Nanobody designs against PilH

The target was the twitching motility response regulator PilH from an unclassified Massilia.

Target sequence: MASQKILVVDDSASQRMLVAALLTQEGHQVIMACDGEEAVRLSKSELPDLIIMDIVMPGLNGFQATRAITSDEATWHIPVILLTSKDMDSDRVWALRQGATAFMNKPLNHSALLELVNTLA

Starting nanobody, numbered sequentially along the chain: EVQLVESGGGLVQPGGSLRLSCAASGFTFTSYILAWFRQAPGKEREGVSGIDAKDDAAYYADSVKGRFTISSDNAKNTVYLQMNSLRPEDTAVYYCARAASEYILALPVRLYAYWGKGTLVTVSS

The two are predicted to dock like this:
Amino acid sequence: MASQKILVVDDSASQRMLVAALLTQEGHQVIMACDGEEAVRLSKSELPDLIIMDIVMPGLNGFQATRAITSDEATWHIPVILLTSKDMDSDRVWALRQGATAFMNKPLNHSALLELVNTLA
Amino acid sequence: EVQLVESGGGLVQPGGSLRLSCAASGFTFTSYILAWFRQAPGKEREGVSGIDAKDDAAYYADSVKGRFTISSDNAKNTVYLQMNSLRPEDTAVYYCARAASEYILALPVRLYAYWGKGTLVTVSS
């Protein structure tokens, strides 16, 4: 299983650290961002292999950050997994329109997240 | 076991129409993106159109927008691709594919794990 450089974006420190711990246990290098603006900046400077992005954040939200990443020549190729705490079909369609690669609901199924990360590798 | 069986390919003149079908079995039809890909001689396989059968959400490559329509019949577990105003550059083997995971939304080829054998579409005078 290949080690990846993964950017985890969530304004909740506890949620961010939970996802980071899961990925680190699997041998991945984890970079963290606490908001959408930091995520966009780090996606360019660090060029991660994968981004896991929470949708609901103050300021630049996860949809907006995803659009910024997927419309930029330097970063458009990076797959983005969007996470939401609400199970709404409209969010899934909107995630697709922003260029997200995948969409998952919270609370996260840990094995499903890890499997998805491996599929996107 | 997942099976995807394409049909409907053939020889057609420029400007003509064809309808491709993909009969799906071995999985919950509404849980995954189903998509059409094509591969022209000497070219890489590319995404054409995809559908989320649960809510009929469809998307298209820019090169086929307005000419191709993807649809599904959930009662028959079948996806269709209606191809109108066909051009010689549409000549390719067309493949039906299912996304590797129910969480996948996008069309990159590497995200699709199950493939039909393909159906040849030739657009020529």

All structures and binding outcomes were computed rather than measured.

1. Design I33F/A106G was predicted to bind better than the starting nanobody. In CDR1, I33 had only grazed target R92, whereas F33 packed against target L96. In CDR3, G106 gave up alanine's contact with target T101, and binder R110 gained a hydrogen bond to the target L120 backbone. Covering a leucine with an aromatic ring plausibly helped, though neither replacement was tested alone. This design became the baseline.

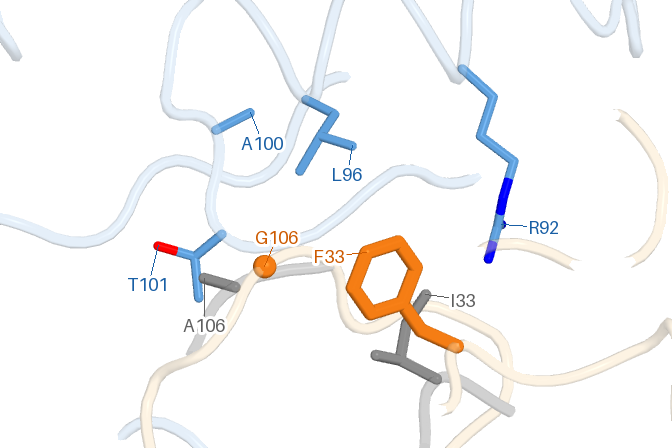
I33F and A106G beside target R92, L96, A100 and T101, with old side chains gray, new ones orange and target residues blue. These views use one predicted model apiece and draw its polar contacts as dashes; the text follows the consensus of the predictions, so the two can differ.

2. Replacement Y59R had a favorable predicted effect on binding. The CDR2 tyrosine had rested on target L96; arginine lay against target G99 and hydrogen-bonded to the backbone of G99 and A100. Its long reach and multiple donors probably suited the carbonyls of this loop. Binder D55 also gained contact with target V93, and binder G106 a backbone hydrogen bond with target T101. Y59R was kept.

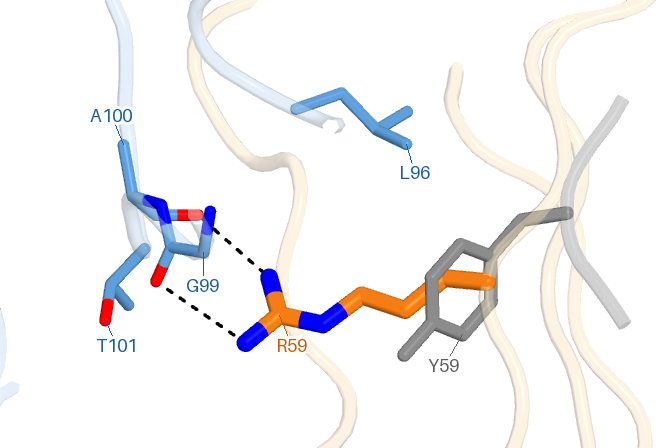
Y59R beside target L96, G99, A100 and T101.

3. Against the baseline, K54H/A57I/I104S conferred greatly diminished predicted binding. Binder K54 had formed a salt bridge with target D89, A57 had sat against target V93, and I104 had made only glancing contacts. The variant could not be placed reliably, so no new contacts explained the loss. The baseline stood.

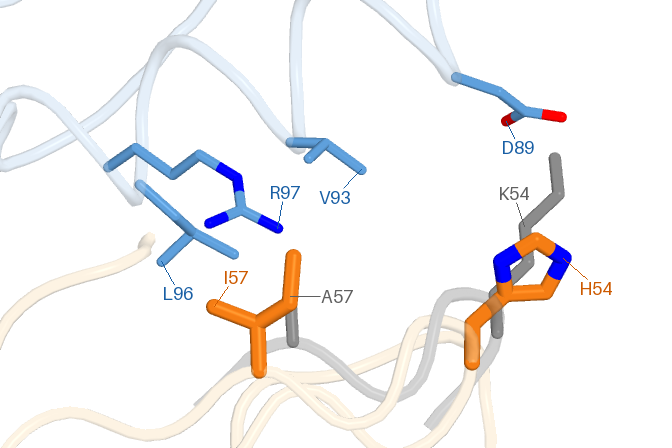
K54H and A57I beside target D89, V93, L96 and R97.

4. Design E102L/Y103L/L105V was a worse binder in the prediction and was dropped. Binder L102 lost the hydrogen bond from its backbone to target R92, L103 lost target A112, and V105 no longer reached target R92, A95 or A102. Backbone pairing with target F103 and T101 survived, suggesting that the smaller side chains at 103 and 105 left the loop in place but filled the site less well.

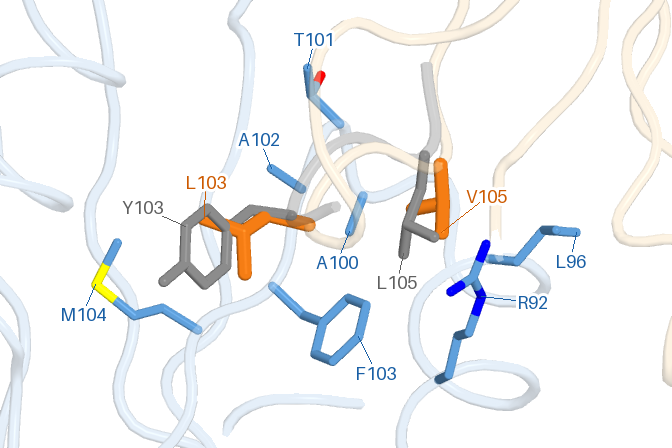
Y103L and L105V beside target R92, L96, F103 and M104.

5. The computed effect of R59Q was strongly unfavorable. Glutamine settled on target L96 without arginine's hydrogen bonds to target G99 and A100, probably because it was too short. The bond between binder G106 and target T101 also disappeared, as did the packing of binder R110 against target L120. R59 stayed.

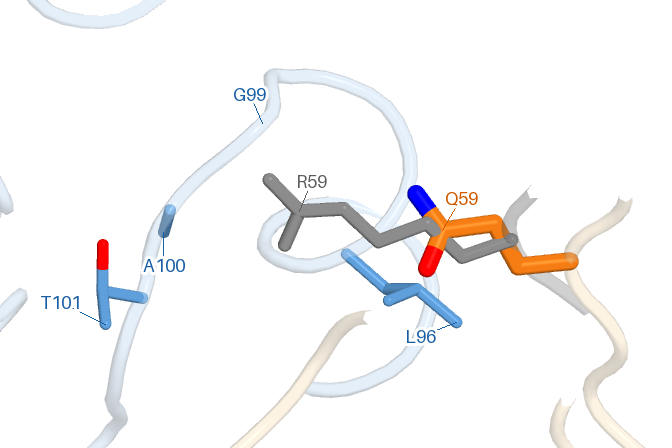
R59Q beside target L96, G99, A100 and T101.

6. Compared with the baseline, Y103V/R110Y sharply reduced modelled binding and was set aside. Binder Y103 had covered target M104 and A112, while R110 had hydrogen-bonded to the target L120 backbone. No dependable binding geometry emerged, so disruption of these two CDR3 anchors was only a possible explanation.

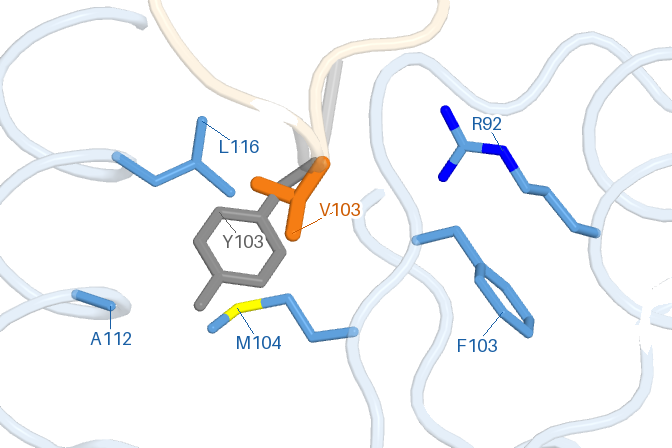
Y103V, overlaid on the earlier design's pose, beside target F103, M104, A112 and L116.

7. Design A57I was predicted to be a far worse binder. Isoleucine kept alanine's contact with target V93 and added target L96, so the contacts did not explain the decline. This CDR2 position may have had little room for a larger side chain. Alanine was retained.

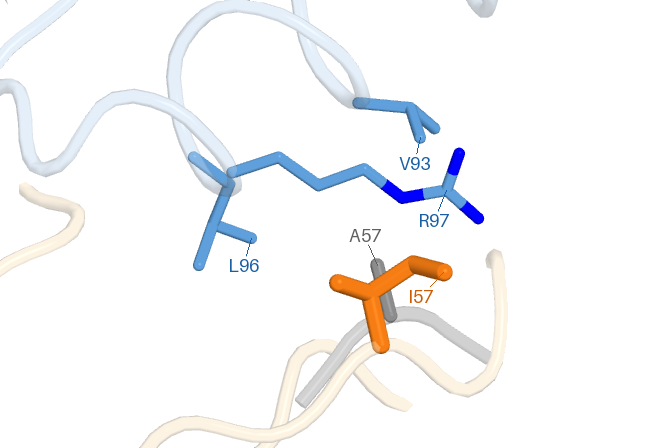
A57I beside target V93, L96 and R97.

8. The pair R59T/Y103R was highly unfavorable for predicted binding and was discarded. Binder T59 touched target L96 but made no hydrogen bonds to the neighboring loop. Binder R103 kept the backbone pairing with target F103 and the contact with M104, but lost A112. Both the missing bonds and a charge beside a nonpolar patch could have contributed.

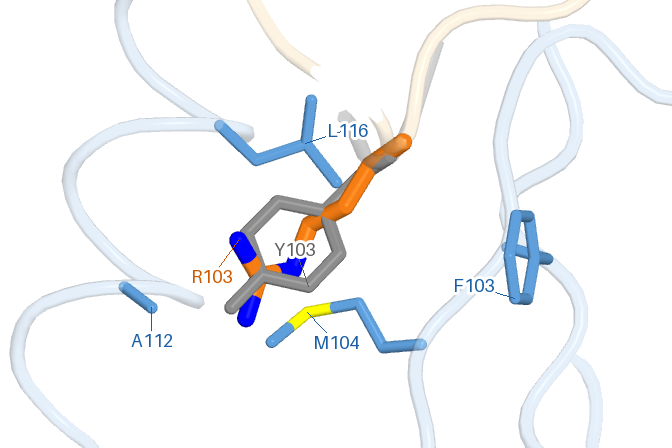
Y103R beside target F103, M104, A112 and L116.

9. Judged against the baseline, D55Y/E102W/L105M conferred improved predicted binding. Binder D55 had held a negative charge close to target D89; tyrosine hydrogen-bonded to that aspartate instead and added packing against target R92. Binder M105 kept all of leucine's contacts and also reached target A100, while W102 preserved the bond from its backbone to target R92. Elsewhere, binder R59, Y103 and P108 gained packing against target L96, L116 and T101, respectively, although binder K54 lost its salt bridge and A57 its packing. Relief of repulsion and fuller packing were plausible causes, but no replacement was isolated. All three entered the baseline.

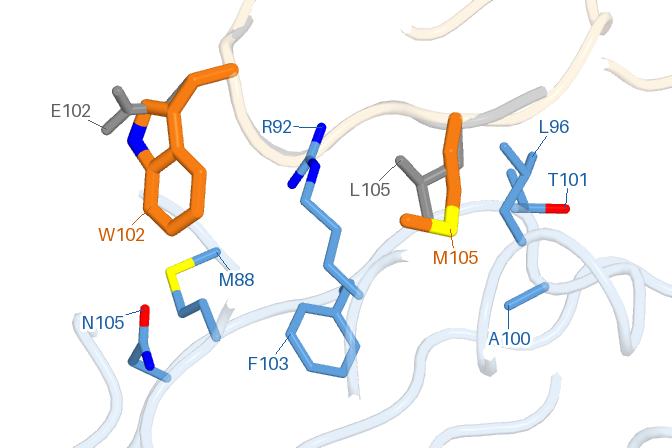
E102W and L105M beside target M88, R92, L96, A100 and F103.

10. Design Y55R/R59Q/R110L was modelled as a much poorer binder and was dropped. Binder R55 formed a salt bridge with target D89 but brought a like charge near target R92. Binder Q59 lost the hydrogen bond to target A100, and L110 lost those to the backbone of target T119 and L120. The new ion pair apparently could not offset these costs.

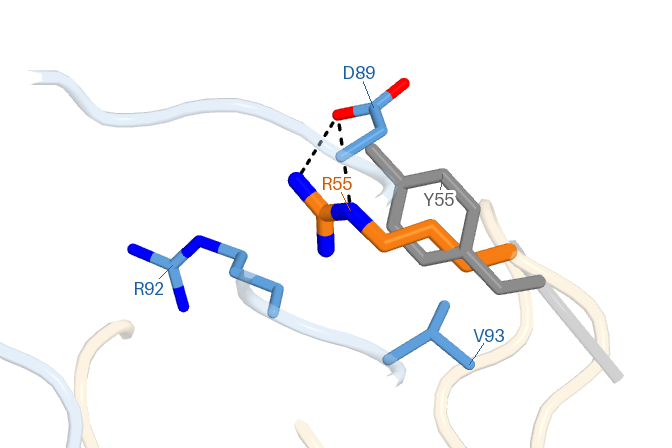
Y55R beside target D89, R92 and V93.

11. The predicted effect of R59Y/Y103F was strongly unfavorable. Binder F103 reproduced tyrosine's contacts, whereas Y59 kept the packing against target L96 and G99 but lost the hydrogen bond to A100. Together with design 2, this pointed toward position 59, without excluding a role for the hydroxyl at 103. Neither replacement was kept.

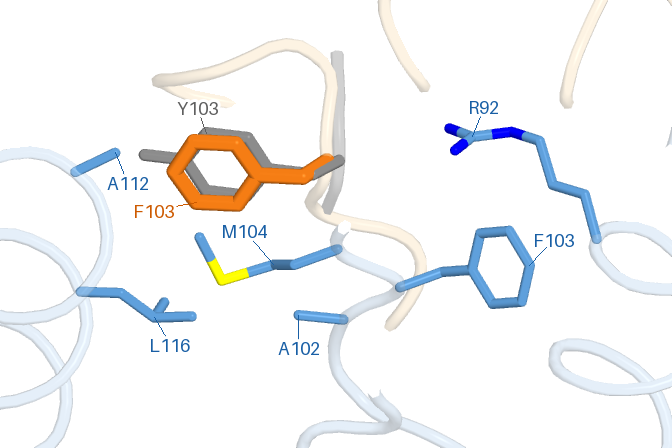
Y103F beside target F103, M104, A112 and L116.

12. Relative to the baseline, A57Y greatly weakened computed binding. Alanine had only brushed target V93 and L96; tyrosine pressed against L96 and R97. Meanwhile, binder R59 lost contact with target L96, and R110 lost its hydrogen bonds to target T119 and L120. As with isoleucine, added bulk may have disturbed the seating of the nanobody. A57 stayed.

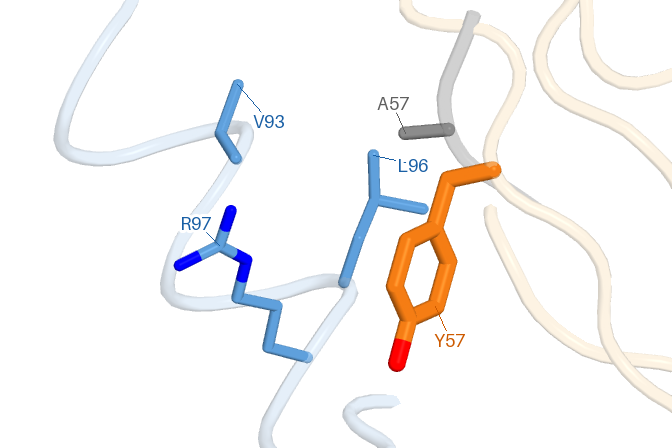
A57Y beside target V93, L96 and R97.

13. Design I104A/R110F/L111R was predicted to bind far worse and was rejected. Binder I104 had scarcely met the target, but R110 and L111 had both lain against target T119 and L120. The variant's placement was uncertain. Removing arginine's donors at 110 and putting a charge at nonpolar 111 could each have weakened this edge of the interface.

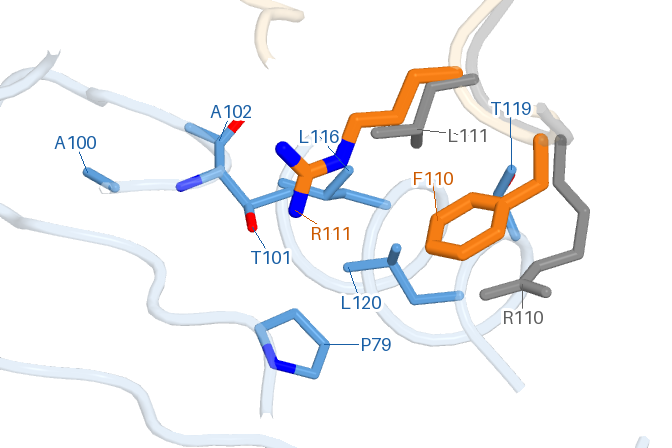
R110F and L111R, overlaid on the earlier design's pose, beside target L116, T119 and L120.

14. The combination Y55F/G106K/P108A was very unfavorable for modelled binding. Binder F55 retained its packing but lacked the hydroxyl that had bonded to target D89. Binder K106 touched target T101 without glycine's backbone hydrogen bond, and A108 lost proline's contacts with target T101 and L120. Each replacement removed an interaction, so their shares remained unresolved. The baseline was unchanged.

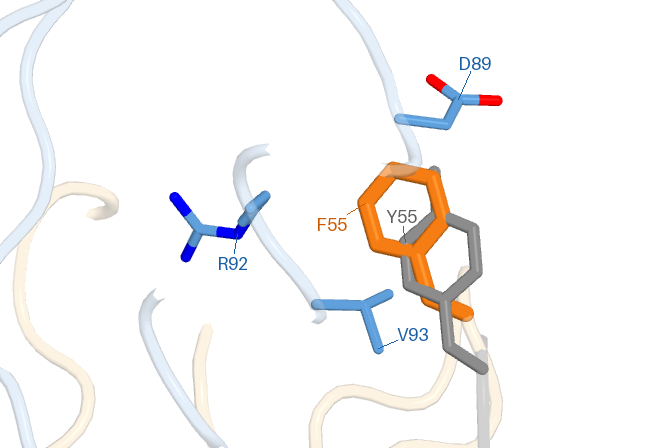
Y55F beside target D89, R92 and V93.

15. Against the baseline, R59Y/M105L conferred much weaker predicted binding. Both reversions withdrew from target A100: binder Y59 lost the hydrogen bond to its backbone, and L105 lost the packing against it. Their other contacts persisted, suggesting that a hold on this target loop mattered. R59 and M105 were retained.

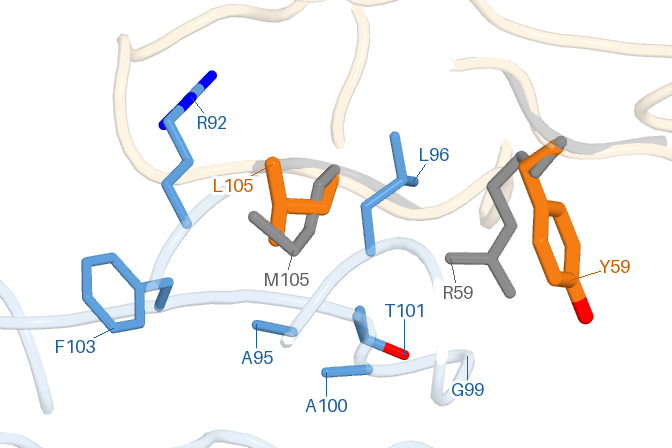
R59Y and M105L beside target L96, G99, A100 and F103.

16. Design M105N/G106Y was computed to be a far worse binder and was not kept. Binder M105 had nestled among target R92, A95, L96, A100, A102 and F103, and both M105 and G106 had paired with the target T101 backbone. No trustworthy complex was obtained. Short, polar asparagine probably suited that largely nonpolar site poorly, and tyrosine may have crowded the loop.

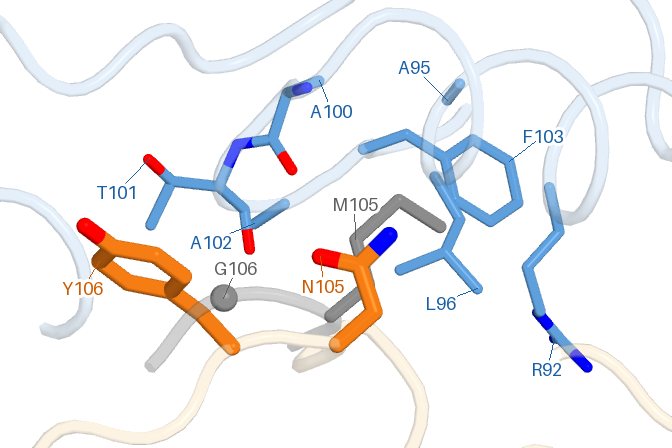
M105N and G106Y beside target A95, L96, T101 and F103.

Design 9 was the best overall, carrying I33F, D55Y, Y59R, E102W, L105M and A106G. It was predicted to bind far better than the starting nanobody, with a confidently modelled interface.

Final sequence: EVQLVESGGGLVQPGGSLRLSCAASGFTFTSYFLAWFRQAPGKEREGVSGIDAKYDAARYADSVKGRFTISSDNAKNTVYLQMNSLRPEDTAVYYCARAASWYIMGLPVRLYAYWGKGTLVTVSS

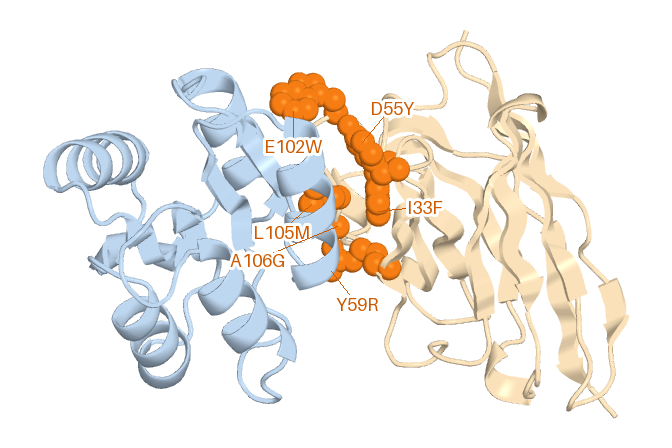
The final complex, with the target pale blue, the binder pale orange and side chains that differ from the start as orange spheres.

The predictions favored a CDR3 that paired its backbone with target T101 and F103 while filling the nonpolar surface alongside. That meant tyrosine at binder 103 over target M104, A112 and L116, a long hydrophobic residue such as methionine at 105, glycine at 106 and proline at 108. Arginines at binder 59 and 110 supplied hydrogen bonds to the target backbone at A100 and at T119 and L120, respectively, with binder L111 packing beside the latter pair. They also favored an aromatic residue at binder 33 against target L96, and an uncharged donor such as tyrosine at 55 beside target D89 and R92, with binder D52 keeping its salt bridge to R92.

Single replacements supported only the preferences for R59 and a small residue at 57; the others were inferred from combinations and contacts. The predictions disfavored bulk at binder 57 and loss of arginine at 59, and, less certainly, charge at 55, shorter side chains at 103 and 105, large ones at 106, and loss of arginine at 110.